# Designing a minibinder for a YlxR domain-containing protein

The target is a YlxR domain-containing protein from Cyanophyceae.

Target sequence: MQPNYRRCLSCRKIAPKNSFLRIVRIYPSHQIKLEEGMGRSAYLCPEEDCLLKARHKNRLGRSLRANIPEEIYRSLAQCLKTKCQNK

Starting binder: QSRRERRARRRAVMREAVDDALRYLEQNPNASAQQRFNLADYLSQSLAEHLSDEPMERTEPYEEALMAAIAQGDLARARRILEEYRAQ

Folding the sequences together gives this model.
Amino acid sequence: MQPNYRRCLSCRKIAPKNSFLRIVRIYPSHQIKLEEGMGRSAYLCPEEDCLLKARHKNRLGRSLRANIPEEIYRSLAQCLKTKCQNK
Amino acid sequence: QSRRERRARRRAVMREAVDDALRYLEQNPNASAQQRFNLADYLSQSLAEHLSDEPMERTEPYEEALMAAIAQGDLARARRILEEYRAQ
Repeated sequence: MQPNYRRCLSCRKIAPKNSFLRIVRIYPSHQIKLEEGMGRSAYLCPEEDCLLKARHKNRLGRSLRANIPEEIYRSLAQCLKTKCQNK
Repeated sequence: QSRRERRARRRAVMREAVDDALRYLEQNPNASAQQRFNLADYLSQSLAEHLSDEPMERTEPYEEALMAAIAQGDLARARRILEEYRAQ
């Protein structure tokens, strides 16, 4: 896989990294943030099915090895509604 | 596949990913901080995939240290971290 490509946590689709929503556990604080920051990260298609699957069975939290605040899920859902892929 | 074979394959995938990242930095000594962060982020996703079955306490310190070393362009440190993980 080329370094500018990522894989969706939920559906496993491979695409350029800027086509995904990014969730990151910030190193070293382990704070969970969207889009920016250095740390362990997960990528999701900007689609409701992928967000729901990432939430199901705590898949996002297991991938990031962190507790995911509910605020993060609300922010992700808001990104879907506004289609806020920064382009 | 046996448990031993799966572990060996995961270690080989990890080594290949780290080697690719190090090769990139060696061939691009003027890589920007953004390019190094992108590479470390790419490596993080690859590590998360092939280390998912390992106990968290065994892998997380190596993963975080490795990502930081790659982002900083510290090739010698990255190689040492990989060798320490292999020796477990």

Every structure and binding outcome here is a computational prediction, not a measurement.

## The side facing target Arg40 and Arg65

The first trial puts arginine in place of the binder's Glu63, a helix 3 residue that forms a salt bridge with target Arg40. Computed binding probably goes down relative to the parent, meaning the best design so far. The new arginine lies against Arg40, so the likely cost is an attraction turned into a repulsion.

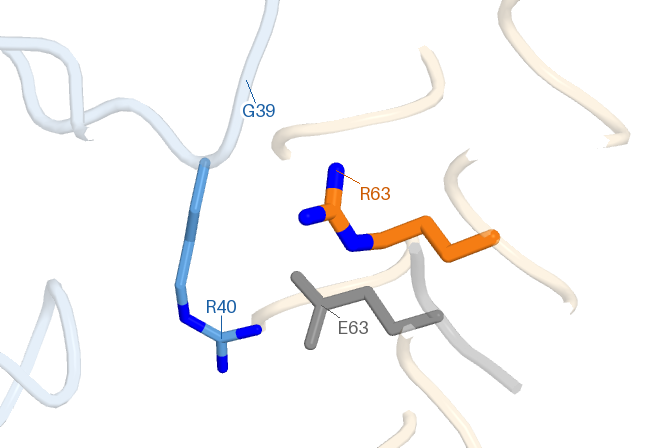
Arginine in place of binder Glu63, with the old side chain gray, the new one orange, and target Gly39 and Arg40 blue. The close-ups each come from a single predicted structure, whose polar contacts are dashed; the description keeps to bonds found in a majority of the models.

Next comes glutamate in place of Met56, a binder loop residue resting on target Arg65. Computed binding stays about level, and the parent is kept. Although the charges are complementary, Glu56 only grazes Arg65 and forms no salt bridge.

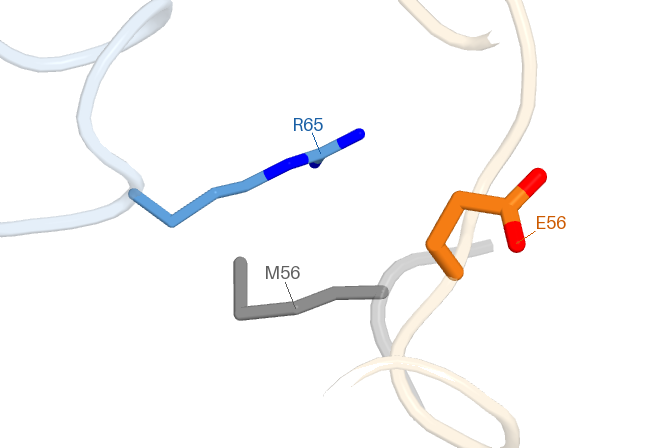
Glutamate in place of binder Met56, with target Arg65.

## Helix 2 and the margins of the interface

Two substitutions on binder helix 2 come together: tyrosine in place of Asn38, which hydrogen-bonds to target Asn4, Arg6 and Lys17, and tyrosine in place of Glu49, which forms salt bridges with target Arg7 and Arg12. Computed binding goes down. The complex is modelled too uncertainly to read new contacts. Bulky rings may disrupt these polar sites, but neither substitution can be singled out.

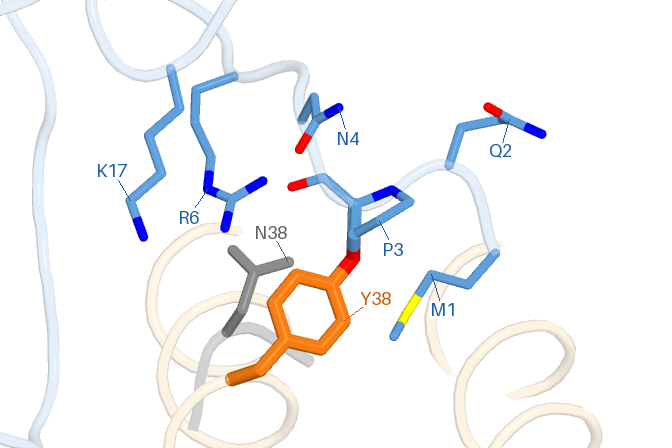
Tyrosine in place of binder Asn38, with target residues including Asn4, Arg6 and Lys17.

In the binder's loop, arginine goes in place of Glu54, which only brushes target Arg65. There is no real change in computed binding, so the parent stays. Arg54 is just as peripheral, which may be why the charge reversal is tolerated. Target Arg65 gains a salt bridge with binder Glu60 and loses its hydrogen bond with binder Thr59.

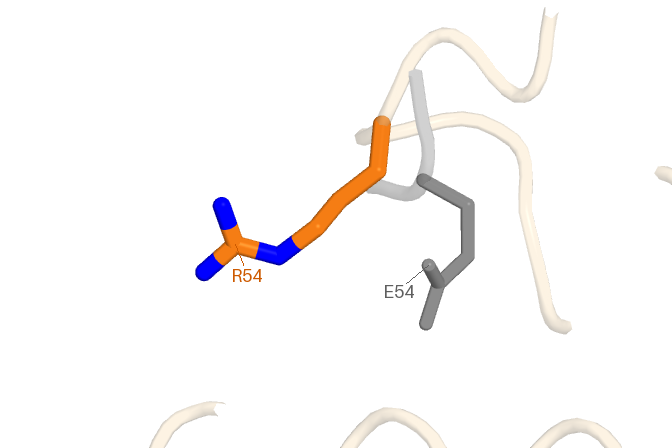
Arginine in place of binder Glu54, with no target residue near enough to show.

Another trial puts lysine in place of Leu75, on binder helix 4 and without any lasting target contact. Computed binding goes up sharply, and this design becomes the parent. Lys75 makes no lasting contact either. Elsewhere, binder Gln45 moves its hydrogen bond from the backbone of target Arg7 to that of Ser41 and settles against target Tyr43. An indirect effect on the binder's fold or seating is possible, but the contacts do not clearly explain so large a gain.

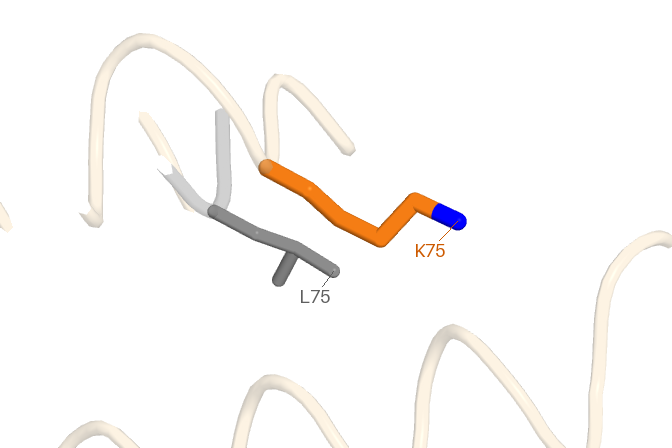
Lysine in place of binder Leu75, with no target residue near enough to show.

## Around target Arg40 and Arg25

On binder helix 2, leucine is tried in place of Ala48, which lies just within reach of target Arg40. This sends computed binding down. Leu48 does press against Arg40, but added contact need not be favorable: a larger hydrophobic group may crowd the arginine or shield its charge from water.

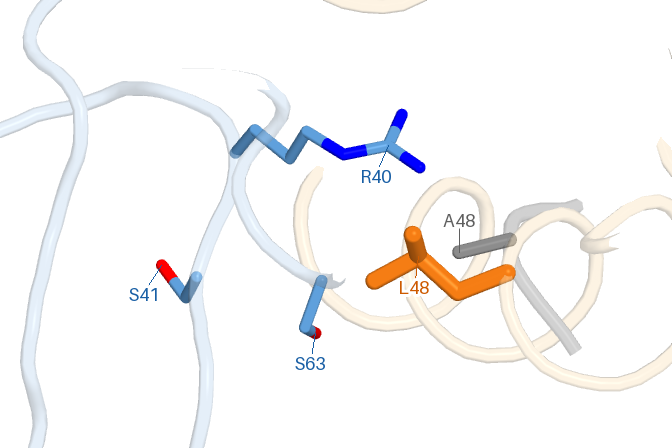
Leucine in place of binder Ala48, with target Arg40, Ser41 and Ser63.

One helical turn earlier, glycine goes in place of Ser44, also in marginal contact with target Arg40. Computed binding holds about steady, and the substitution is not carried forward. Gly44 has no persistent target contact, suggesting that the serine hydroxyl contributes little.

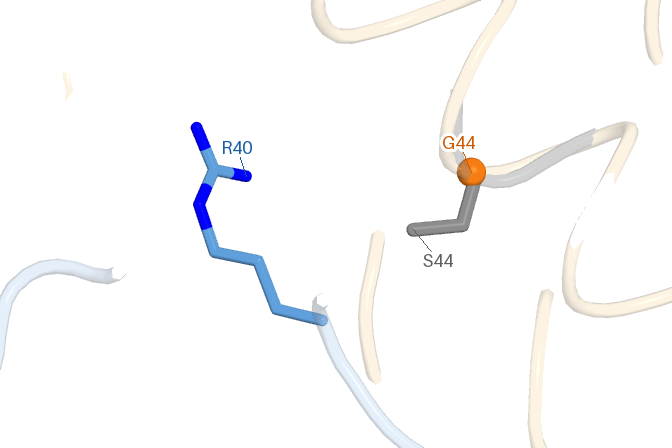
Glycine in place of binder Ser44, with target Arg40.

Binder Glu60, on helix 3, forms a salt bridge with target Arg25. With histidine in its place, computed binding goes down. His60 finds no steady partner, probably because a mostly neutral ring cannot stand in for a carboxylate. Binder Gln45 also leaves target Ser41 and Tyr43 and returns to the backbone of Arg7.

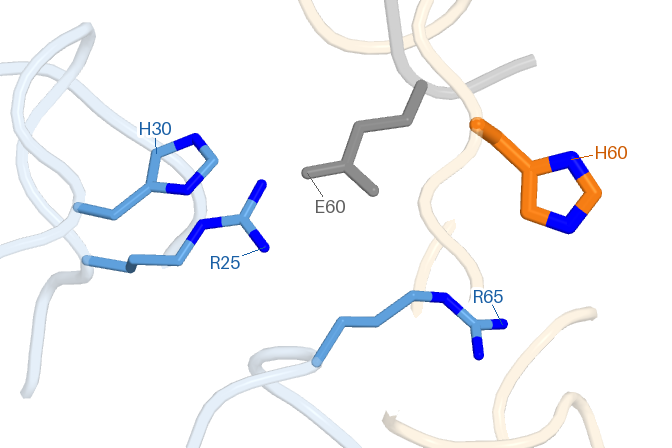
Histidine in place of binder Glu60, with target Arg25, His30 and Arg65.

## The target's N-terminus and the helix 3 contacts

The next trial combines aspartate in place of binder Asn38 with glutamate in place of Met67 on helix 3. In this parent, Asn38 hydrogen-bonds to target Asn4, Arg6, Lys17 and the backbone of Pro3, while Met67 lies against target Gly39. Computed binding goes down steeply. Both acids form salt bridges, Asp38 with target Lys17 and Glu67 with target Arg40, but of the old hydrogen bonds at position 38 only the one from its own backbone to Arg6 survives. The new charge pairs apparently cannot repay the lost hydrogen bonds and packing, though each substitution's share is unknown.

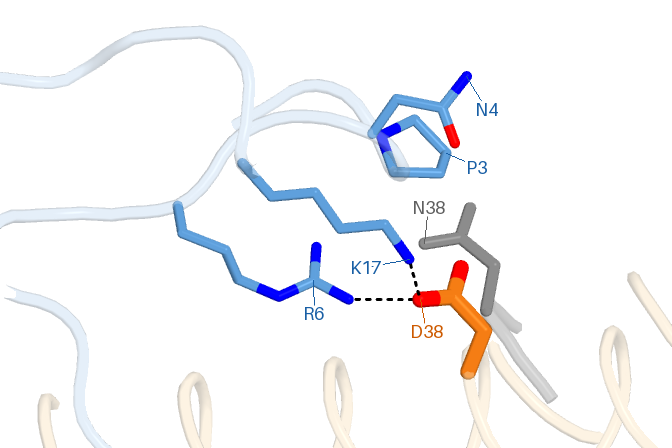
Aspartate in place of binder Asn38, with target Pro3, Asn4, Arg6 and Lys17.

Binder helix 2 then receives glutamine in place of Tyr42 and arginine in place of His50. Tyr42 lies across target Met1, Gln2, Pro3 and Arg6 and hydrogen-bonds to the Met1 backbone, whereas His50 has no steady target contact. Computed binding goes up, and both substitutions join Lys75 in the parent.

Gln42 touches only Pro3, and Arg50 stays out of the interface. Elsewhere, binder Glu49, Glu60 and Glu64 gain packing against target Arg7, Arg65 and His30 respectively, while binder Asp41 loses its salt bridge with target Arg22. The binder may seat better overall, but the credit belongs to the pair.

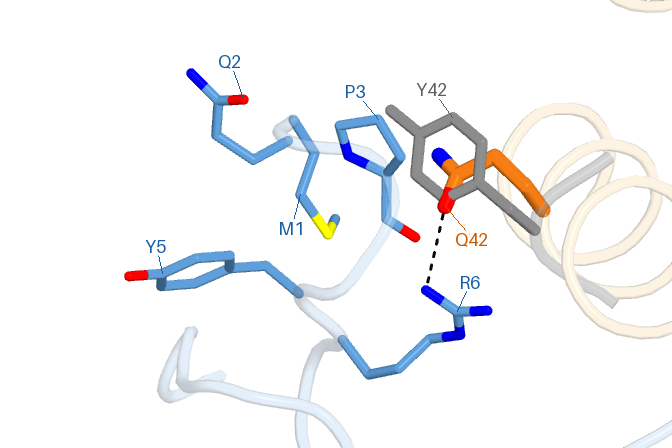
Glutamine in place of binder Tyr42, with target Met1, Gln2, Pro3, Tyr5 and Arg6.

On binder helix 3, aspartate goes in place of Glu64, which pairs with target Arg25, rests against Tyr27 and His30, and hydrogen-bonds to His30. The result is a drop in computed binding. Asp64 keeps everything except the packing on His30. Since the charge is unchanged, glutamate's extra methylene probably matters for reach and fit.

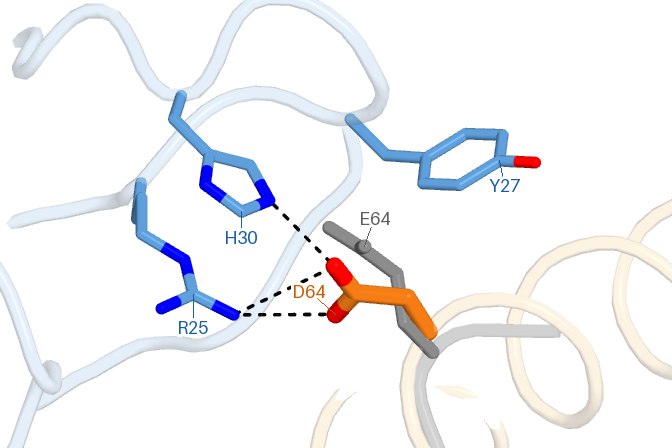
Aspartate in place of binder Glu64, with target Arg25, Tyr27 and His30.

## The loop and the helical face of the binder

Glutamate in place of binder Met56 is now tried on the current parent, where the methionine still leans on target Arg65. Again computed binding hardly moves, and Met56 stays. Glu56 has no lasting target contact, so the methionine's packing appears dispensable.

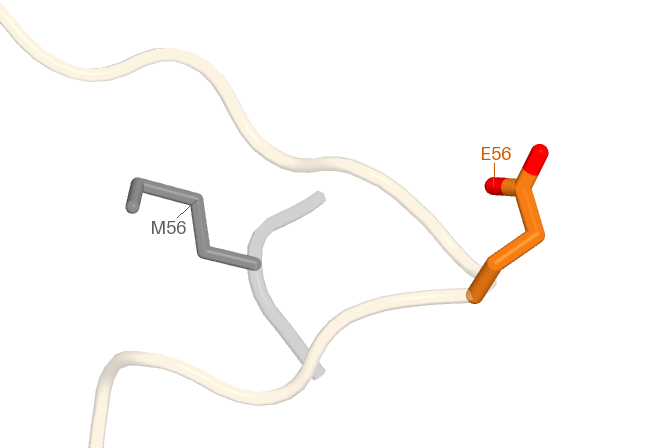
Glutamate in place of binder Met56, with the old binder overlaid on the new pose and no target residue near enough to show.

Arginine is then put in place of binder Gln42, which sits against target Pro3. Computed binding falls. Arg42 touches the same proline, so the contacts do not explain the loss. One possibility is that a long, positive side chain is unwelcome near target Arg6.

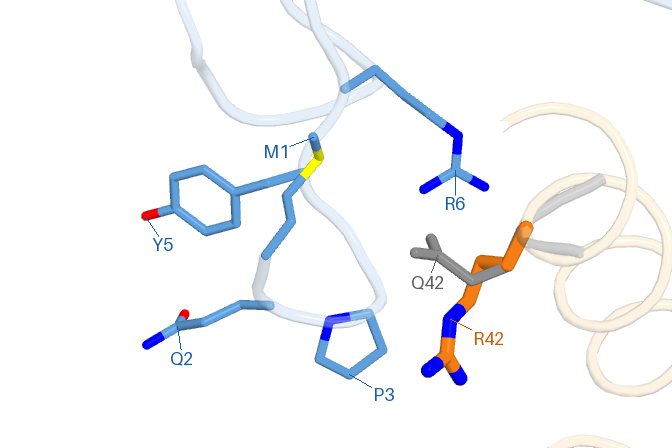
Arginine in place of binder Gln42, with target Met1, Gln2, Pro3, Tyr5 and Arg6.

Another pairing puts aspartate in place of binder Asn38, now hydrogen-bonded to target Asn4, Arg6 and Lys17, and leucine in place of binder Met56, which contacts target Arg65. Together they bring computed binding down. Leu56 keeps the Arg65 contact. Asp38 forms a salt bridge with Lys17 and bonds to Arg6 through its own backbone, but loses Asn4. Among other shifts, binder Met67 and Ala68 lose their packing on target Arg40 and Tyr27. Aspartate, which lacks asparagine's side-chain hydrogen-bond donor, is the likelier cause, although it is not tested alone.

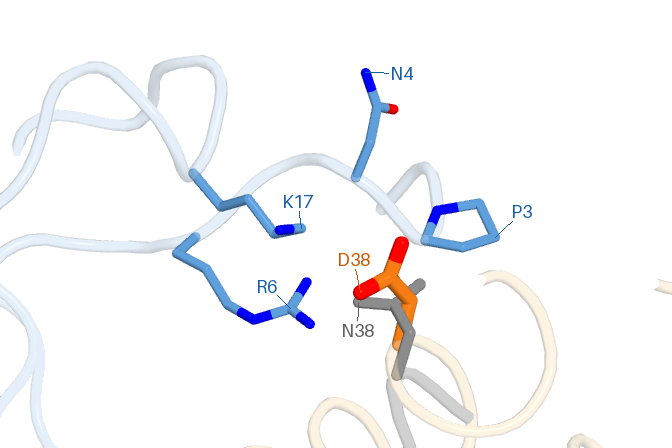
Aspartate in place of binder Asn38, shown among target Pro3, Asn4, Arg6 and Lys17.

A single substitution, serine in place of binder Asn38, alters the same link to target Asn4, Arg6 and Lys17. Computed binding goes down by a wide margin. Ser38 bonds only to Lys17. Being neutral and polar is evidently not enough, and the site seems to need the reach of an amide that both donates and accepts hydrogen bonds.

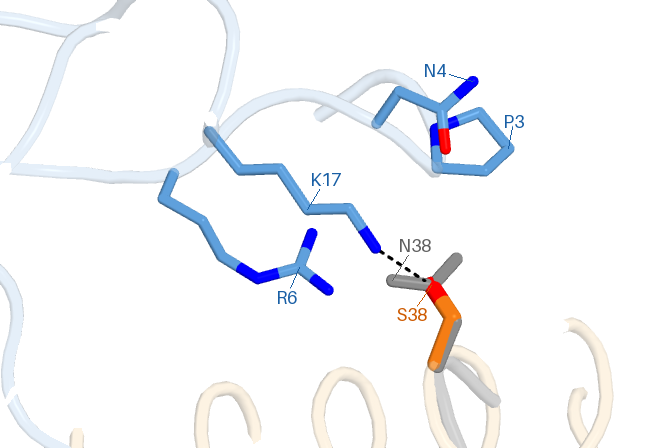
Serine in place of binder Asn38, with target Pro3, Asn4, Arg6 and Lys17.

Glutamine in place of binder Glu49 comes with glutamate in place of Ala71 on helix 3. Glu49 forms salt bridges with target Arg7 and Arg12, and Ala71 nestles against target Met38. A large fall in computed binding follows. Gln49 loses the salt bridges and scarcely reaches Arg7, while Glu71 still meets Met38. Binder Asn38 and Glu64 also lose hydrogen bonds to target Asn4 and His30 respectively. Removing a paired charge and setting an acid against a nonpolar side chain could each hurt, and this trial cannot separate them.

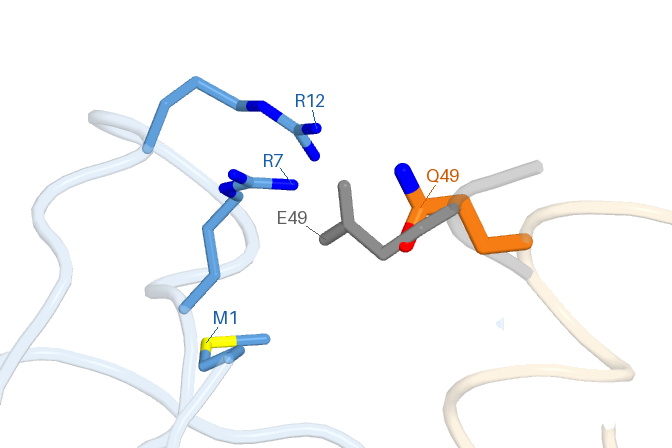
Glutamine in place of binder Glu49, with target Met1, Arg7 and Arg12.

## The whole interface

The best design has lysine in place of Leu75, glutamine in place of Tyr42 and arginine in place of His50. Its computed binding is far above that of the starting binder, and its interface is confidently predicted.

Final binder: QSRRERRARRRAVMREAVDDALRYLEQNPNASAQQRFNLADQLSQSLAERLSDEPMERTEPYEEALMAAIAQGDKARARRILEEYRAQ

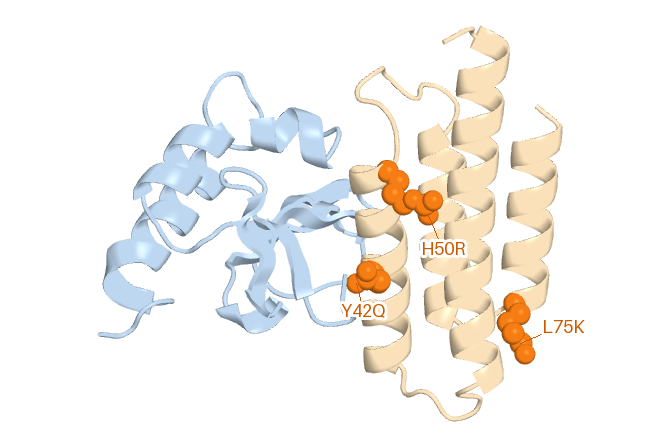
The final complex, with the target pale blue, the binder pale orange and the side chains that differ from the start as orange spheres.

The predictions favor a binder that meets this arginine-rich surface with well-placed acids on helices 2 and 3: Asp41 for target Arg6, Glu49 for Arg7 and Arg12, Glu60 and Glu64 for Arg25, and probably Glu63 for Arg40. At binder position 38 they favor asparagine, whose amide links target Asn4, Arg6 and Lys17. Binder Phe37, Met67 and Ala71 give target Met38 a nonpolar surround, and binder Gln45 lies against target Arg6 and Tyr43, though none of these binder positions is varied alone. The predictions also favor Lys75 and the combination of Gln42 with Arg50, for reasons that direct contacts leave unclear.

Binder positions 44, 54 and 56 tolerate the substitutions tried. The predictions argue against arginine at 42 and probably 63, leucine's bulk at 48, histidine at 60 and a shorter acid at 64. They also caution against adding acids at the expense of existing hydrogen bonds or nonpolar packing, even where new salt bridges form.